Engineer: The target is the exodeoxyribonuclease 7 small subunit: MASSKDQNCAERSSASENGTQFGDVAELTYEQARDQLIGVVQRLESGQAPLGETMALWERGEALAEHCSSWLDKAEKRIEDRLGSTVR

The starting design is a 90-residue minibinder: PSPETRRRVKRLVRELIANQDELVSLVRQLREARRRGASKSEKRILELKIAIVYNEIMKILKELKDEAPDEVRDAIAESYNFANRVLASA

The two are predicted to dock like this:
């Protein structure tokens, strides 16, 4: 498999100039971020995006996924506490 | 609980099961992609799909915690642990 150290997967933000905006991600609700992430995956899966857009789509997809996970970490802490008492 | 609550819990449980089945399927696909040396893009797409489904499972479990009767509490805990074991196997 090609050039694949995980440290290289984060291209610099230079690809974001190709029409992808990340500043708005922090403002999204969970559902908005999830729906946008589904769209990003569909576009990437089609294989039809130009190279510059493809790089921006990867970066945006990762930001959206982290936003969803961060939202859930706050809620999951309470779920884990309750489930931990019953999991045994 | 009210009839509306029971309907919502039933819907949430169906969605949970569907999402857990999809999580298992995607993790199998990622493991196969890794075994056959699939491209980085193929593996990254699968990882994003897994994140979507895992996050949905956790959201559904949060909603069930708030709505479900005590008698389903053990099933909720089992679902949480199952999803995490499946994800860890990836």
């Amino acid at each position: 498999m090609a050039s694949s150290k995980d440290q290289n997967c984060a291209e610099r933000s230079s690809a974001s100039e190709n029409g992808t905006q990340f500043g708005d991600v922090a403002e999204l609700t969970y559902e908005q971020a999830r729906d946008q992430l589904i769209g990003v995956v569909q576009r990437l899966e089609s294989g039809q995006a130009p190279l510059g857009e493809t790089m921006a789509l990867w970066e945006r997809g990762e930001a959206l996924a982290e936003h969803c996970s961060s939202w859930l970490d706050k809620a999951e802490k309470r779920i884990e506490d309750r489930l931990g008492s019953t999991v045994r | 609980p009210s009839p509306e609550t029971r309907r919502r819990v039933k819907r949430l449980v169906r969605e949970l099961i569907a999402n857990q089945d999809e999580l298992v399927s995607l993790v199998r696909q990622l493991r196969e992609a890794r075994r056959r040396g699939a491209s980085k893009s193929e593996k990254r797409i699968l990882e994003l799909k897994i994140a979507i489904v895992y996050n949905e499972i956790m959201k559904i479990l949060k909603e069930l915690k708030d709505e479900a009767p005590d008698e389903v509490r053990d099933a909720i805990a089992e679902s949480y642990n199952f999803a995490n074991r499946v994800l860890a196997s990836a």

Where do they meet?

Analyst: The binder's second helix lies along a helical surface that runs from target Trp58 and Val41, past Tyr30 and Leu72, to Ile79. All structures and changes in binding here are predictions, not measurements. Each design mutates the baseline, the best binder so far.

Engineer: Does L48E+K62R improve binding, or is it a liability?

Analyst: It's a severe predicted liability. Binder Leu48 originally rests against target Val41 and Trp58, and binder Lys62 against target Ala75 and Ile79. The variant has no reliable pose. Burying glutamate in a hydrophobic patch is the likelier problem, though the two mutations aren't separated.

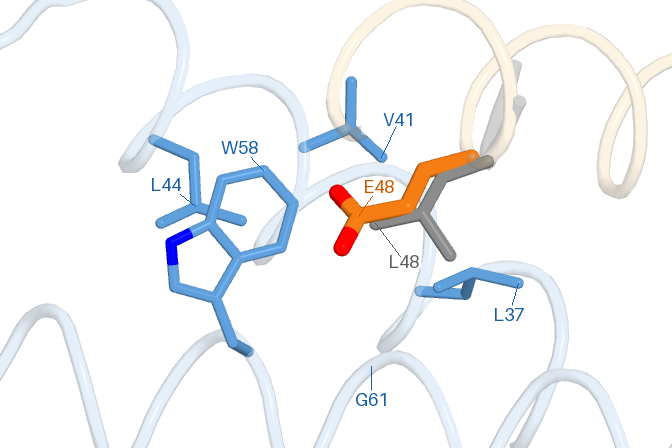
L48E overlaid on the baseline pose near target Val41 and Trp58, with the old side chain gray, the new one orange and target residues blue. Dashes in these pictures mark polar contacts in a single prediction; the discussion ignores those that don't recur across predictions.

Engineer: How does I45T+K49N change affinity for the target?

Analyst: It's expected to lower it sharply, and the binder can't be placed with confidence. Binder Ile45 normally meets target Leu44, Glu45 and Trp58, while binder Lys49 touches target Val41 and forms a salt bridge with Glu45. Shorter, neutral polar residues probably sacrifice both packing and charge pairing.

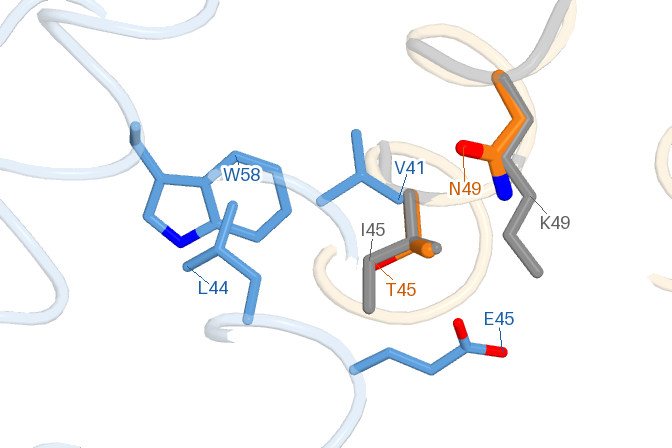
I45T+K49N overlaid on the baseline pose, with target Val41, Leu44, Glu45 and Trp58.

Engineer: Compare K43N+R73L with the baseline: which binds more tightly?

Analyst: The baseline, by prediction. The variant's placement is uncertain, yet binder Lys43 has no lasting contact to lose and binder Arg73 only grazes target Thr86. The contacts don't explain this result.

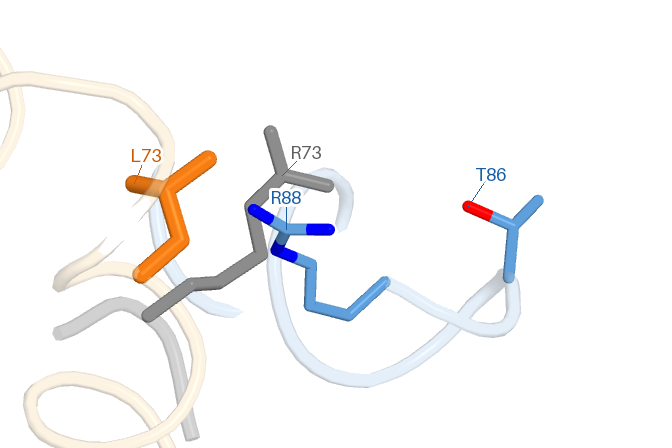
R73L near target Thr86 and Arg88.

Engineer: Does K59H+P69G help binding or hurt it?

Analyst: It's predicted to help, and both mutations enter the baseline. Binder Lys59 lies against target Tyr30 and Trp71 and pairs with Glu31. Histidine gives up that salt bridge, keeps both aromatic neighbours and adds target Leu72, so a compact ring may suit this patch. Binder position 69 sits in a loop with no persistent contact before or after, but glycine could contribute indirectly.

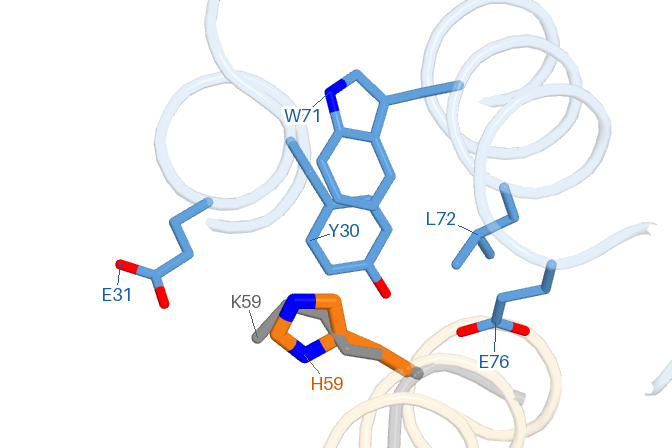
K59H among target Tyr30, Glu31, Trp71 and Leu72.

Engineer: What does S41G+N55W do to affinity?

Analyst: Predicted affinity falls steeply, and no dependable pose emerges. Binder Asn55 makes a backbone hydrogen bond with target Tyr30 and nestles against that residue and Leu72, where tryptophan may be too bulky. Binder Ser41 only brushes target Trp58, but glycine could loosen the binding helix.

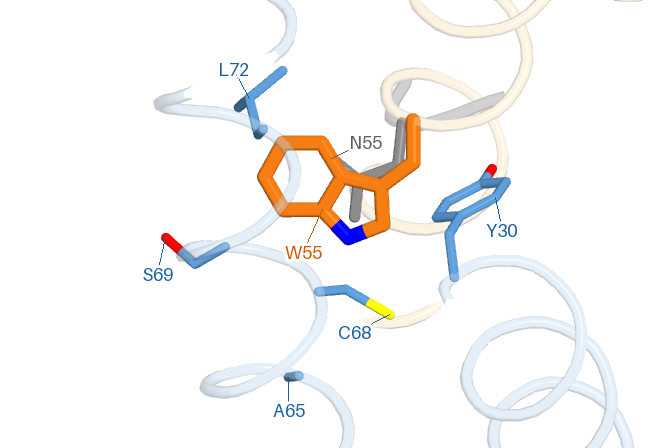
N55W beside target Tyr30, Cys68 and Leu72.

Engineer: Which binds more tightly, L48F+Y80Q or the baseline?

Analyst: The baseline, by a wide computed margin. Binder Phe48 keeps leucine's contacts with target Val41 and Trp58 and adds Leu44, Gly61 and Glu62. On the binder's third helix, Gln80 loses tyrosine's packing against target Ile79, Glu80 and Leu83. That loss, crowding by phenylalanine, or both could be responsible.

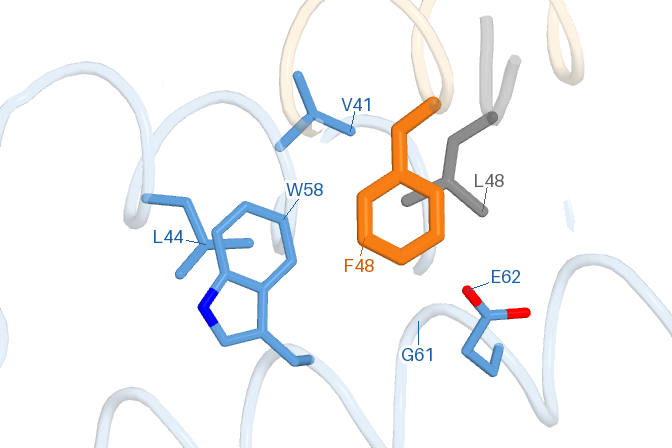
L48F with target Val41, Leu44, Trp58, Gly61 and Glu62.

Engineer: Is S41W+I45Y an improvement or a liability?

Analyst: A major liability in the prediction, with no convincing bound arrangement. Binder Ile45 fits against target Leu44, Glu45 and Trp58, and binder Ser41, a turn away, skims that same tryptophan. Two large aromatics may overfill this end of the interface.

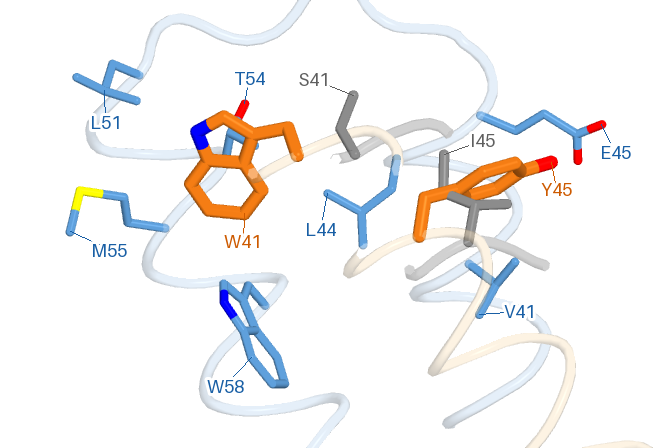
S41W+I45Y near target Leu44, Glu45, Met55 and Trp58.

Engineer: How does N55Y+R73A affect affinity?

Analyst: It's predicted to reduce it greatly, leaving the pose unresolved. Binder Arg73 has no regular partner in this baseline, so suspicion falls on replacing binder Asn55. Tyrosine may not fit where the small amide sits against target Tyr30 and Leu72.

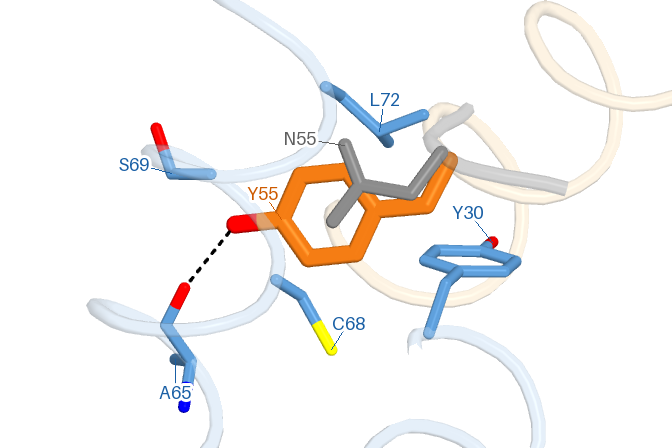
N55Y beside target Tyr30, Cys68 and Leu72.

Engineer: Between K49R+H59M and the baseline, which is the tighter binder?

Analyst: The baseline is modelled as far tighter, and the variant has no trustworthy pose. Arginine keeps binder Lys49's charge but may not match its fit against target Val41 and Glu45. Methionine removes the ring that binder His59 sets against target Tyr30, Trp71 and Leu72. Either could matter.

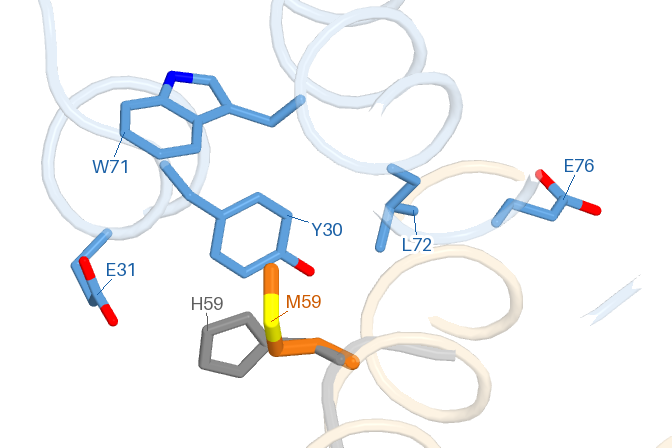
H59M among target Tyr30, Trp71 and Leu72.

Engineer: Does R44K+M58Q strengthen binding or weaken it?

Analyst: It weakens predicted binding. Binder Lys44 retains arginine's contact with target Trp58 and salt bridge to Glu62, and binder Gln58, though more polar than methionine, still meets target Leu72. However, binder Ile45 and Leu48 both lose target Trp58, and new contacts nearby apparently don't compensate.

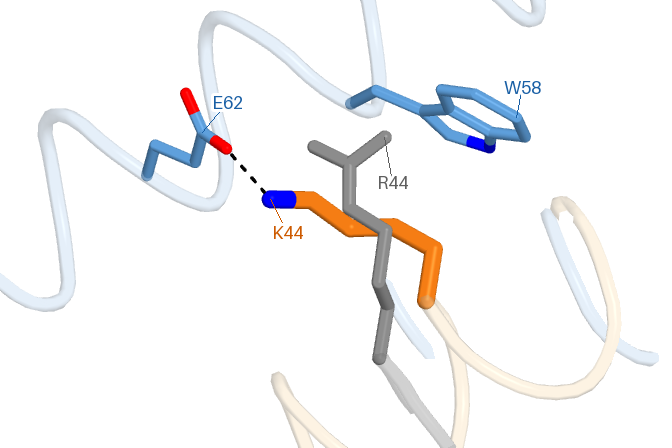
R44K with target Trp58 and Glu62.

Engineer: How does affinity respond to K40A+K62L?

Analyst: It's predicted to rise substantially, making this design the baseline. In the previous baseline, binder Lys62 touches target Trp71, Ala75 and Glu76. Leucine sits against target Leu72, Ala75, Glu76 and Ile79, a largely nonpolar patch that plausibly prefers a hydrophobic partner. The pose shifts, and binder Lys65 gains target Ile79 and Leu83. Binder position 40 has no stable contact either way, so leucine is the likelier cause, though it isn't isolated.

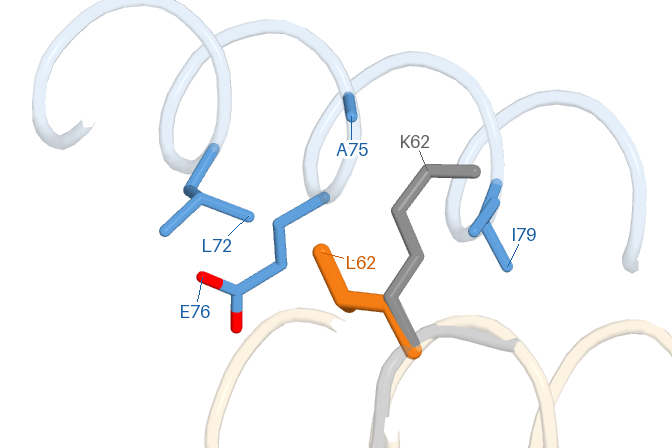
K62L with target Leu72, Ala75, Glu76 and Ile79, the old binder overlaid on the new pose.

Engineer: Compare S25R+N55W with this baseline: which holds the target better?

Analyst: The predictions strongly favor the baseline. Binder Trp55 spreads across target Tyr30, Leu37, Ala65, Cys68, Ser69 and Leu72, but loses asparagine's backbone hydrogen bond. The binder moves, and despite gains elsewhere, its Leu48, His59 and Leu62 lose target Trp58, Leu72 and Glu76, respectively. The large ring may be displacing them. Position 25, on the binder's first helix, makes no sustained contact in either design.

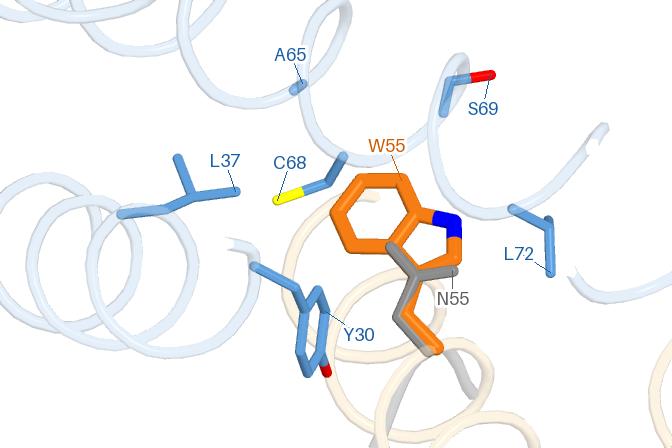
N55W with target Tyr30, Leu37, Cys68 and Leu72, the old binder overlaid on the new pose.

Engineer: Does H59K+L62V improve binding or impair it?

Analyst: It badly impairs predicted binding. Binder Lys59 recovers the salt bridge to target Glu31 but loses Leu72, while binder Val62 reaches only target Ala75 and Ile79. Neither position now covers target Leu72, which may matter more than the restored charge pair.

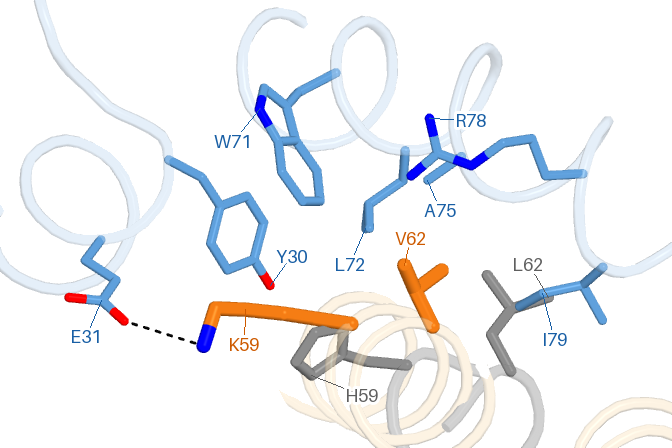
H59K+L62V with target Tyr30, Glu31, Leu72, Ala75 and Ile79.

Engineer: What happens to affinity with N55W+D66V?

Analyst: A large drop is predicted. Binder Trp55 again touches a broad patch, this time keeping the backbone hydrogen bond to target Tyr30. Binder Val66 settles against target Ile79, which aspartate scarcely reaches. These contacts don't account for the drop, and they show that touching more of the target needn't help.

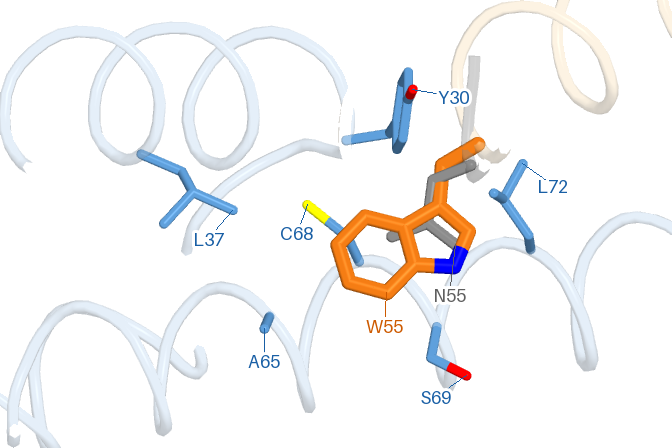
N55W with target Tyr30, Leu37, Ala65, Cys68, Ser69 and Leu72.

Engineer: Which is tighter, H59K+L62A or the baseline?

Analyst: The baseline is expected to be much tighter. Binder Lys59 pairs with target Glu31 and keeps Tyr30, but gives up Trp71 and Leu72. Binder Ala62 holds none of leucine's contacts, probably because it is too short, and binder Lys65 loses target Leu83.

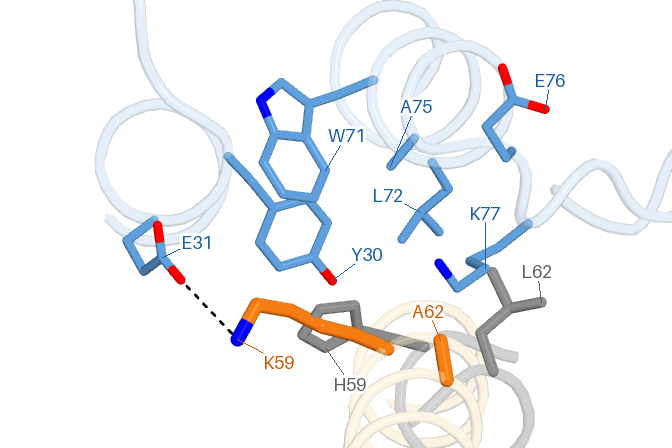
H59K+L62A with target Tyr30, Glu31, Trp71, Leu72 and Ala75.

Engineer: Is R44V+L62A a benefit or a liability?

Analyst: A serious computed liability. Binder Val44 still meets target Trp58, but binder Ala62 only grazes target Ala75. In the shifted pose, binder Ile45 and Leu48 come away from target Trp58. With binder His59 intact here, the result adds to the suspicion that shrinking Leu62 is costly.

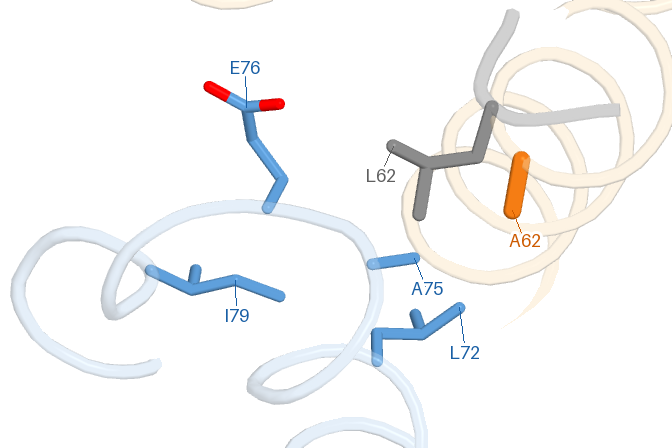
L62A facing target Leu72, Ala75, Glu76 and Ile79.

Engineer: How does R44L+K65M change affinity?

Analyst: It's predicted to lower it considerably. Binder Leu44 keeps target Trp58, while binder Met65 keeps target Ile79 and exchanges Leu83 for Arg82. As the binder repositions, it gains some contacts, but its Ile45 loses target Glu45 and Trp58, and its Leu62 loses target Glu76. Swapping these flanking charges for hydrophobic residues may disturb the packing between them.

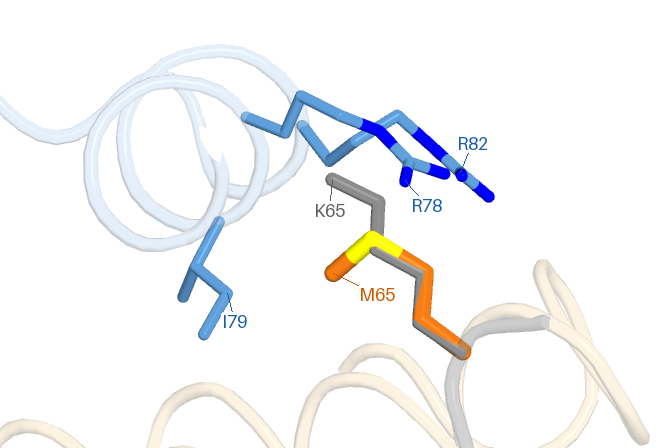
K65M with target Arg78, Ile79 and Arg82, the old binder overlaid on the new pose.

Engineer: Which design comes out best overall?

Analyst: The one carrying K40A+K59H+K62L+P69G, which has a confidently modelled interface and is predicted to bind far better than the start. Its sequence is: PSPETRRRVKRLVRELIANQDELVSLVRQLREARRRGASASEKRILELKIAIVYNEIMHILLELKDEAGDEVRDAIAESYNFANRVLASA

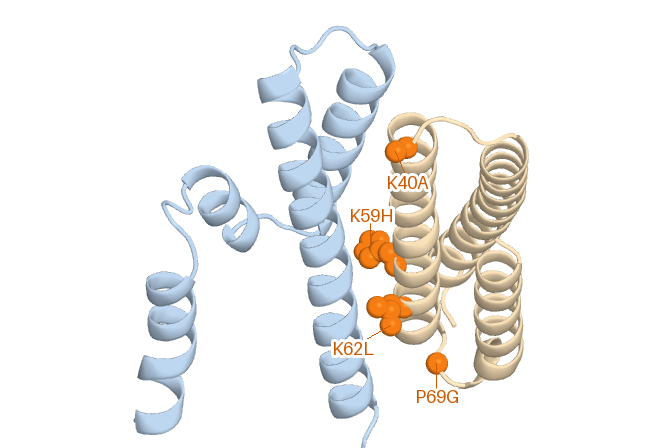
The final complex, with the target pale blue, the binder pale orange and side chains that differ from the start as orange spheres.

Engineer: What does this target want from a binder?

Analyst: The predictions favor a helix with medium-sized hydrophobic side chains: binder Ile45 and Leu48 around target Trp58, binder Ile52 against target Leu37 and Ile38, and binder Leu62 between target Leu72 and Ile79. In the middle, they favor a small residue like Asn55 and a compact ring like His59 on the binder, both beside target Tyr30. Binder Lys49 and Glu56 supply salt bridges to target Glu45 and Arg34, while the binder's long, charged Arg44 and Lys65 pack at either end.

They disfavor large aromatics at binder position 55 and smaller residues at 62 most consistently. Designs with polar or aromatic replacements at binder 45 or 48, or hydrophobic ones at 44 or 65, also fare poorly. Because every mutation comes paired with another, these preferences are inferences, and the roles of binder Ile52 and Glu56 rest on modelled contacts alone.